The target is a DUF4387 domain-containing protein from Pseudomonadota.

Target sequence: MKVLSEVAEVIRSKNAGPFVVTFDVFFKDRAEFEAVRAAGLVTRQAVCERYGVGDNALLGFEFYPFANALKFSIKREVSAGGPRDADAYGAQQHAPLLDMPALPD

Starting nanobody, numbered sequentially along the chain: EVQLQESGGGLVQAGGSLRLSCAASGSVSSIESAGWYRQAPGKQREVVAVINPLDITRYVDSVKGRFTISRDNAKNTVYLQMNSLKPEDTAVYYCNVELEDRPFQHEWGKGTLVTVSS

Predicted complex (target, then binder):
């Protein structure tokens, strides 16, 4: 089992306004991208489970073959700067993705 | 509201060069990702080049080594430098951008015609 951090060149997150966080996974090459996409382990469902959110909080989930990339966005329940704000997590909210199963043995 | 203005198209002889520009204006945040696409008469639109938020670029094989995508975020502008042009590069070229504050919302330009004569 390879995890996402082992097949990705970069995994990042960034706030897209006060209620949305966007995640990007840039794969090392086209072969790794196609293998991960075909394996079917990195899915809308898997991302929702990993972040503990319902499907309606996932605002987009797309593989971009030409760019060797996966992008998805999650709706935040609390506004940035509020009492429950995880501003410290804005650039680090991708940590739960690092050990996500990506390729079977 | 965002508007994309393409420029730099025209008629050029084979072996020549052109530089396309795509300037974004209006309620524009930073450009996250951008791409150039082209559509020849009677053909489907195809991707030519893309650039991601980390300035990593990708090209369709037929233009590798000849075309270079770049951007200037201070000017909200995306460029395509086209060298060693061939008649098969003749097409309408469209830019596409995705802005930081509008994930999955792709903005398209209206296109600029590039004609390469033999």

All structures and outcomes here are computed predictions, with no measured affinity behind them.

## Positions 52, 53 and 59

In the binder's CDR2, Asn52 touches target Phe26, Pro53 meets target Arg12 and Phe26, and Tyr59 grazes target Phe66. What does N52R + P53N + Y59Q do?

The mutant ranks about level, so the starting design remains the template, the running best. Arg52 forms a salt bridge with target Asp24 and reaches Tyr64, but sits near the like-charged Lys71. Asn53 keeps only Arg12, and Gln59 still grazes Phe66. Gains and losses may cancel.

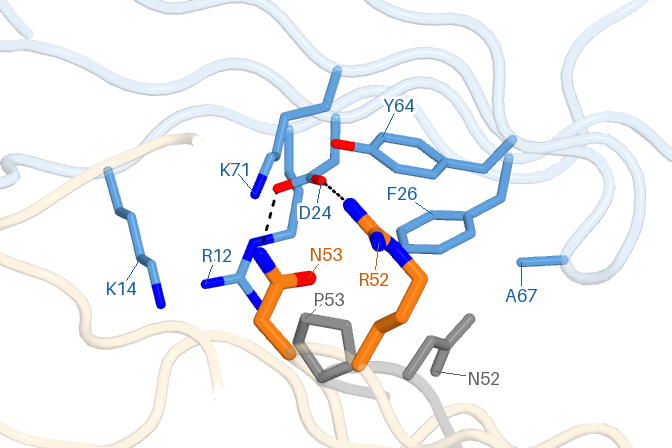
N52R + P53N near target Asp24 and Phe26, with old side chains gray, new ones orange and target residues blue. These views use one predicted model apiece and draw its polar contacts as dashes; a bond that most other predictions lack is treated as absent in the text.

## Positions 54, 59 and 104

Binder Leu54 rests against target Val10 and Phe26, while Phe104 in CDR3 lies across target Gly60, Glu62, Lys71 and Phe72. With marginal Tyr59 changing too, how does L54E + Y59W + F104A fare?

Predicted affinity decreases sharply, and no reliable binding pose emerges. Removing two hydrophobic contributors is a plausible cause, though the swaps cannot be judged separately.

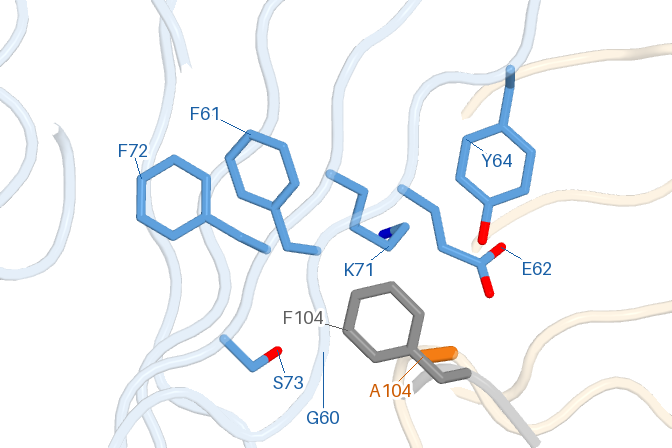
F104A laid onto the template's pose, near target Gly60, Glu62, Lys71 and Phe72.

## Position 104

Can F104N alone put a small polar amide in place of the ring that covers target Gly60, Glu62, Lys71 and Phe72?

The swap is predicted to be very harmful, again leaving no trustworthy pose. Phe104 looks like an anchor whose broad, nonpolar surface asparagine cannot supply.

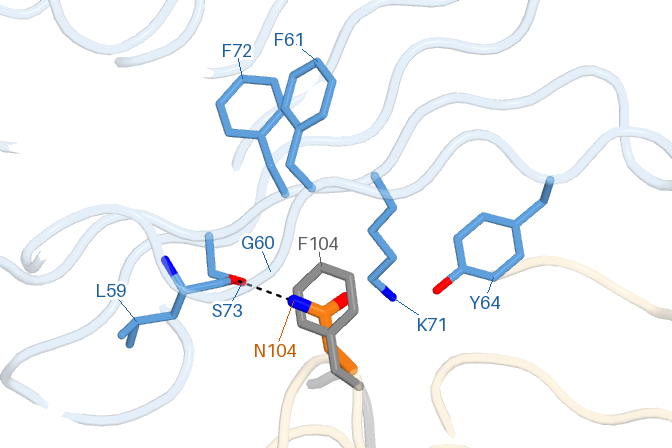
F104N near target Gly60, Lys71 and Phe72.

## Position 52

Binder Asn52 leans on the ring of target Phe26. What happens with N52F?

This mutant comes out ahead in the prediction and becomes the template. Phe52 keeps Phe26 and adds target Ala67. Binder Ile56 replaces Leu54 against Phe26, and binder Glu32 trades its salt bridge with target Arg12 for one with Lys71. An aromatic ring probably suits this hydrophobic patch better than an amide.

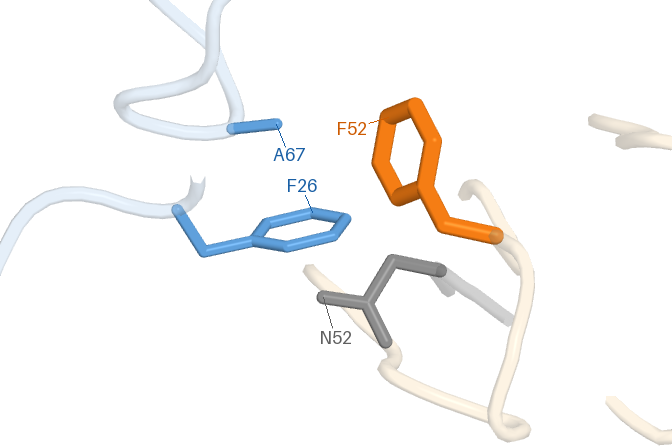
N52F beside target Phe26 and Ala67.

## Position 50

Val50 in the binder's CDR2 sits against target Phe66. Does the charge introduced by V50E matter?

The swap is predicted to be harmless but brings no gain, so Val50 stays. Glu50 still touches Phe66, perhaps through its nonpolar stem.

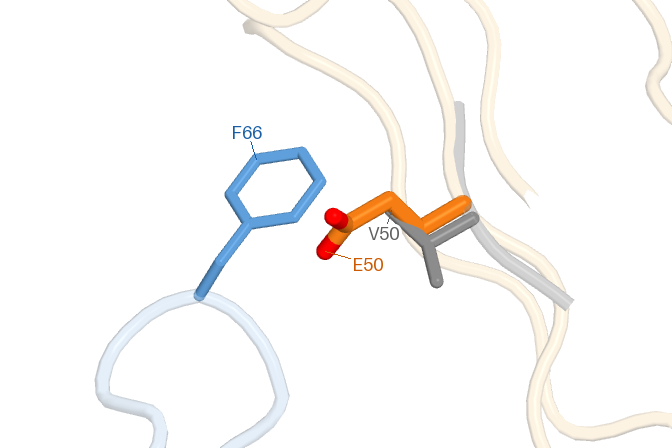
V50E beside target Phe66.

## Positions 50, 59 and 98

Binder Val50 contacts target Phe66, Tyr59 skims it, and Glu98 in CDR3 forms a salt bridge with target Lys71. Where does V50H + Y59I + E98W land?

It ranks lower and is dropped. His50 and Ile59 preserve the old contacts, while Trp98 gives up the salt bridge to lie against target Tyr64 and Lys71. The contacts do not single out a culprit.

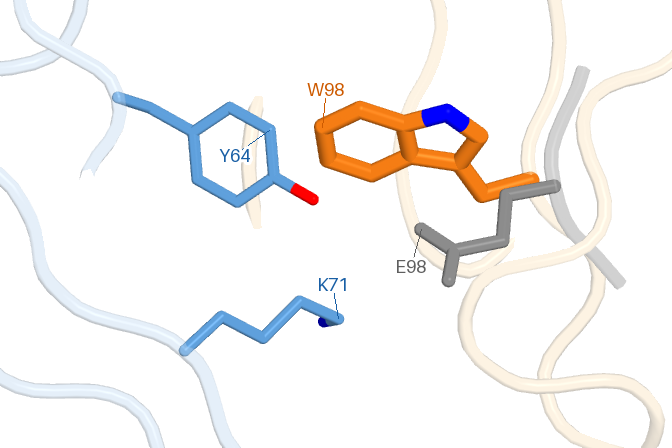
E98W beside target Tyr64 and Lys71.

## Positions 32, 98 and 100

Glu32 in the binder's CDR1 pairs with target Lys71 while sitting near the like-charged Asp24. Binder Glu98 also pairs with Lys71, and Glu100 pairs with target Lys14 and touches Ala16. What follows from E32D + E98A + E100W?

Predicted affinity increases greatly, and all three swaps enter the template. Asp32 keeps the salt bridge, and Ala98 makes no lasting contact. Trp100 spreads over target Lys14 through Gly17, hydrogen bonding to the Asn15 backbone. Binder Phe52 also gains target Tyr64 and Ala69. This mutant alone cannot show which swap deserves the credit.

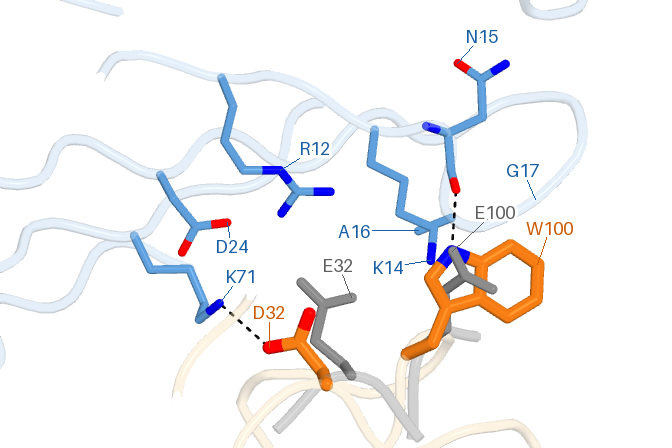
E100W + E32D near target Lys14, Asn15, Asp24 and Lys71.

## Position 98

Binder Ala98 has no stable partner on the target. What does restoring glutamate with A98E do?

The mutant falls far behind in the prediction, so alanine stays. The salt bridge to target Lys71 returns, but binder Phe52 loses target Tyr64 and Ala69. A longer, charged side chain here may prevent the closer fit around Phe52, costing more than the ion pair repays.

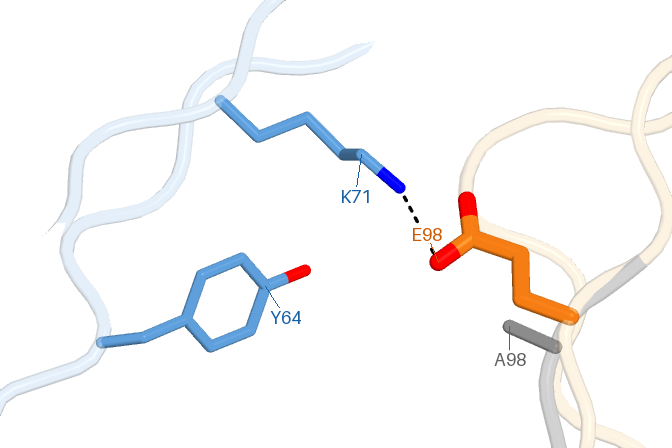
A98E near target Tyr64 and Lys71.

## Position 50 again

Binder Val50 still contacts target Phe66. How does V50L, one carbon larger, compare?

It ranks much lower. Leu50 holds Phe66, but binder Phe52 loses target Tyr64 and Ala69, and binder His106 loses a hydrogen bond to Tyr64. Leucine's branched tip may disturb the fit. Size alone is an unlikely explanation, since glutamate was tolerated in an earlier template.

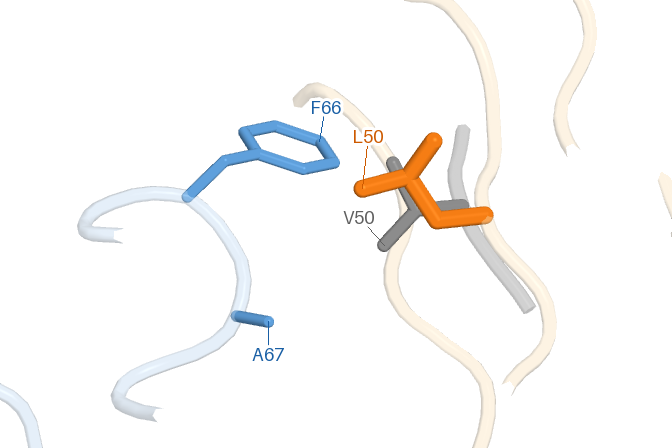
V50L beside target Phe66 and Ala67.

## Position 33

Ser33 in the binder's CDR1 makes no consistent target contact. Does S33N change anything?

The prediction hardly moves, and Ser33 stays. Asn33 only brushes target Lys71, probably too lightly to matter.

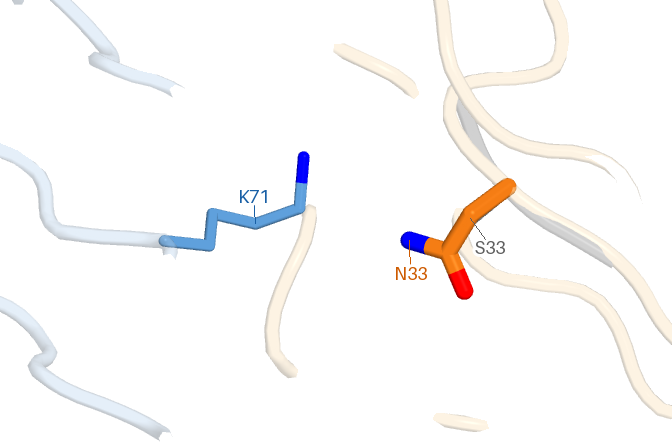
S33N near target Lys71.

## Positions 32, 58 and 100

Binder Asp32 pairs with target Lys71, Arg58 lies along target Phe66 and Ala67, and Trp100 covers target Lys14 through Gly17. What comes of D32W + R58Y + W100H?

Predicted affinity drops steeply, and the pose shifts. Trp32 contacts target Asp24, Tyr64 and Lys71, Tyr58 keeps only Phe66, and His100 touches Lys14 and Thr22 while making backbone hydrogen bonds to Lys71 and Ser73. Binder Phe52 leaves target Phe26 and Tyr64, so the new contacts may come at the expense of better ones.

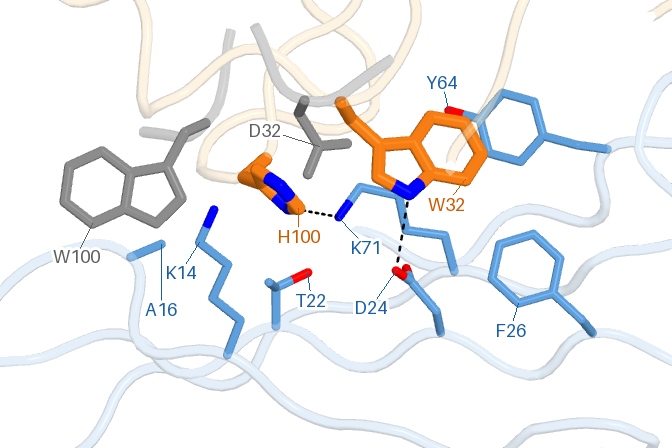
W100H + D32W near target Lys14, Thr22, Asp24, Tyr64 and Lys71.

## Position 58

Binder Arg58 lies against two nonpolar target residues, Phe66 and Ala67. How does R58L fare there?

The swap is predicted to be very harmful. Leu58 retains both neighbours, but binder Phe52 loses target Ala69, Val60 loses Phe66, and His106 loses its hydrogen bond to Tyr64. Arginine's length or polar tip may help seat the binder, though its own contacts do not reveal how.

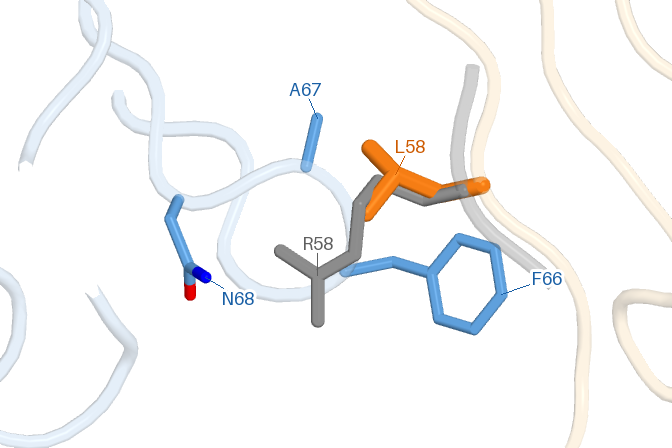
R58L beside target Phe66, Ala67 and Asn68.

## Position 59

Binder Tyr59 sits at the edge of target Phe66. What is the effect of Y59M?

The mutant ranks about the same, leaving the template unchanged. Met59 makes an equally faint contact, suggesting that this side chain contributes little.

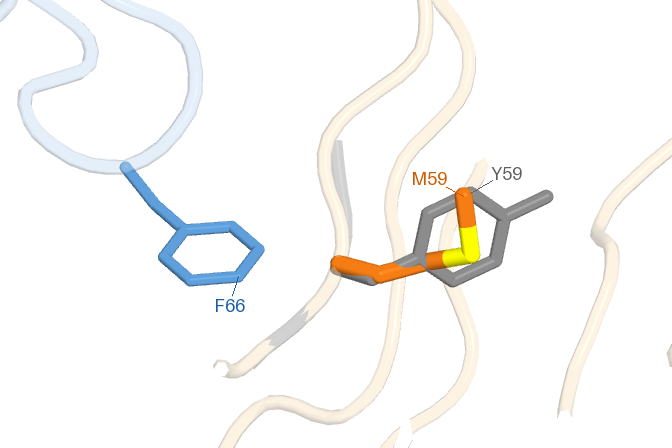
Y59M near target Phe66.

## Position 52 again

Binder Phe52 now touches target Phe26, Tyr64, Ala67 and Ala69. What if F52N brings back the original residue?

The mutant comes out far behind in the prediction. Asn52 keeps only Phe26, and binder Leu54 returns to target Val10 and Phe26 as Ile56 withdraws. This supports the inference that the ring is valuable because it spans the patch.

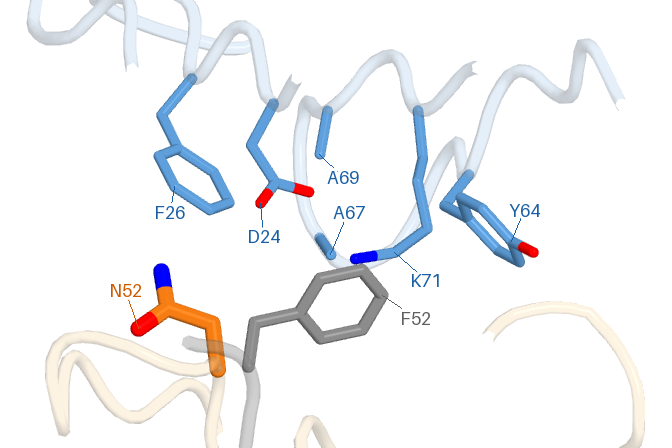
F52N near target Phe26, Tyr64, Ala67 and Ala69.

## Positions 53, 54 and 106

Binder Pro53 and Leu54 both touch target Arg12, and His106 in CDR3 hydrogen bonds to target Tyr64. How does P53D + L54D + H106Y compare?

It ranks far lower. Asp53 forms a salt bridge with target Lys14, Asp54 forms one with Arg12, and Tyr106 keeps the bond to Tyr64. The ion pairs may not repay the cost of stripping water from charges or freeing the proline-constrained loop, but no swap is isolated.

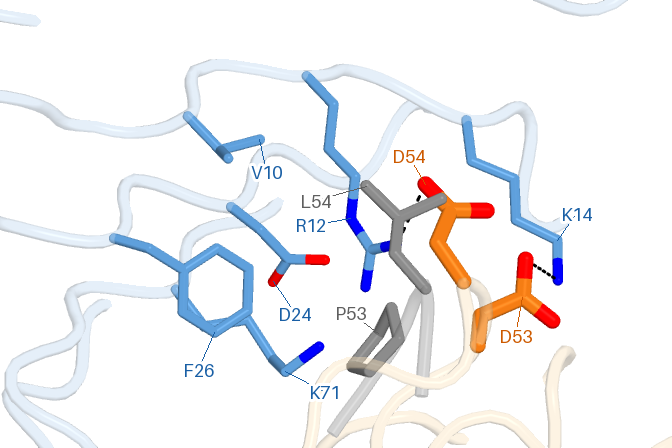
P53D + L54D near target Arg12 and Lys14.

## Position 100

Binder Trp100 covers target Lys14 through Gly17 and hydrogen bonds to the Asn15 backbone. What does W100E do?

Predicted affinity increases, and this mutant becomes the template. Glu100 exchanges those contacts for a salt bridge with Lys14, suggesting that matching charge matters more here than covering surface. The earlier large gain therefore seems to belong to E98A, possibly helped by E32D.

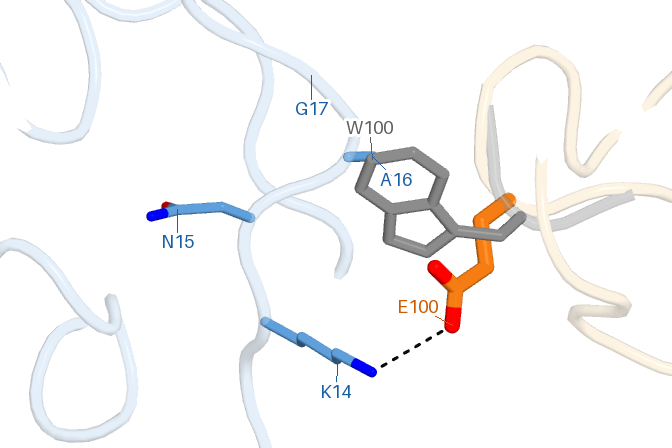
W100E near target Lys14, Asn15, Ala16 and Gly17.

## What the target asks of a binder

The best design carries E32D + N52F + E98A. It ranks far above the start and has a confidently predicted interface.

Final sequence: EVQLQESGGGLVQAGGSLRLSCAASGSVSSIDSAGWYRQAPGKQREVVAVIFPLDITRYVDSVKGRFTISRDNAKNTVYLQMNSLKPEDTAVYYCNVALEDRPFQHEWGKGTLVTVSS

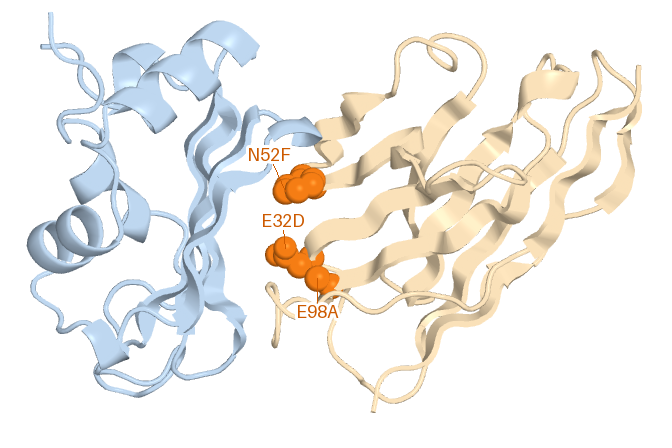
The final complex, with the target pale blue, the binder pale orange and side chains that differ from the start shown as orange spheres.

The predictions favor two aromatic anchors on the binder: Phe52 against target Phe26, Tyr64, Ala67 and Ala69, and Phe104 across target Gly60, Glu62 and Lys71 through Ser73. They also favor Arg58 beside target Phe66, a small alanine at binder position 98, and Glu100 facing target Lys14. Binder Asp32 pairs with target Lys71 and His106 bonds to Tyr64, though neither position was changed alone. Binder positions 33 and 59 appear permissive, and valine serves well at 50.

The predictions disfavor asparagine at either anchor, leucine at 50 or 58, and glutamate at 98. A new salt bridge is no guarantee of higher predicted affinity, especially when the packing around Phe52 is lost.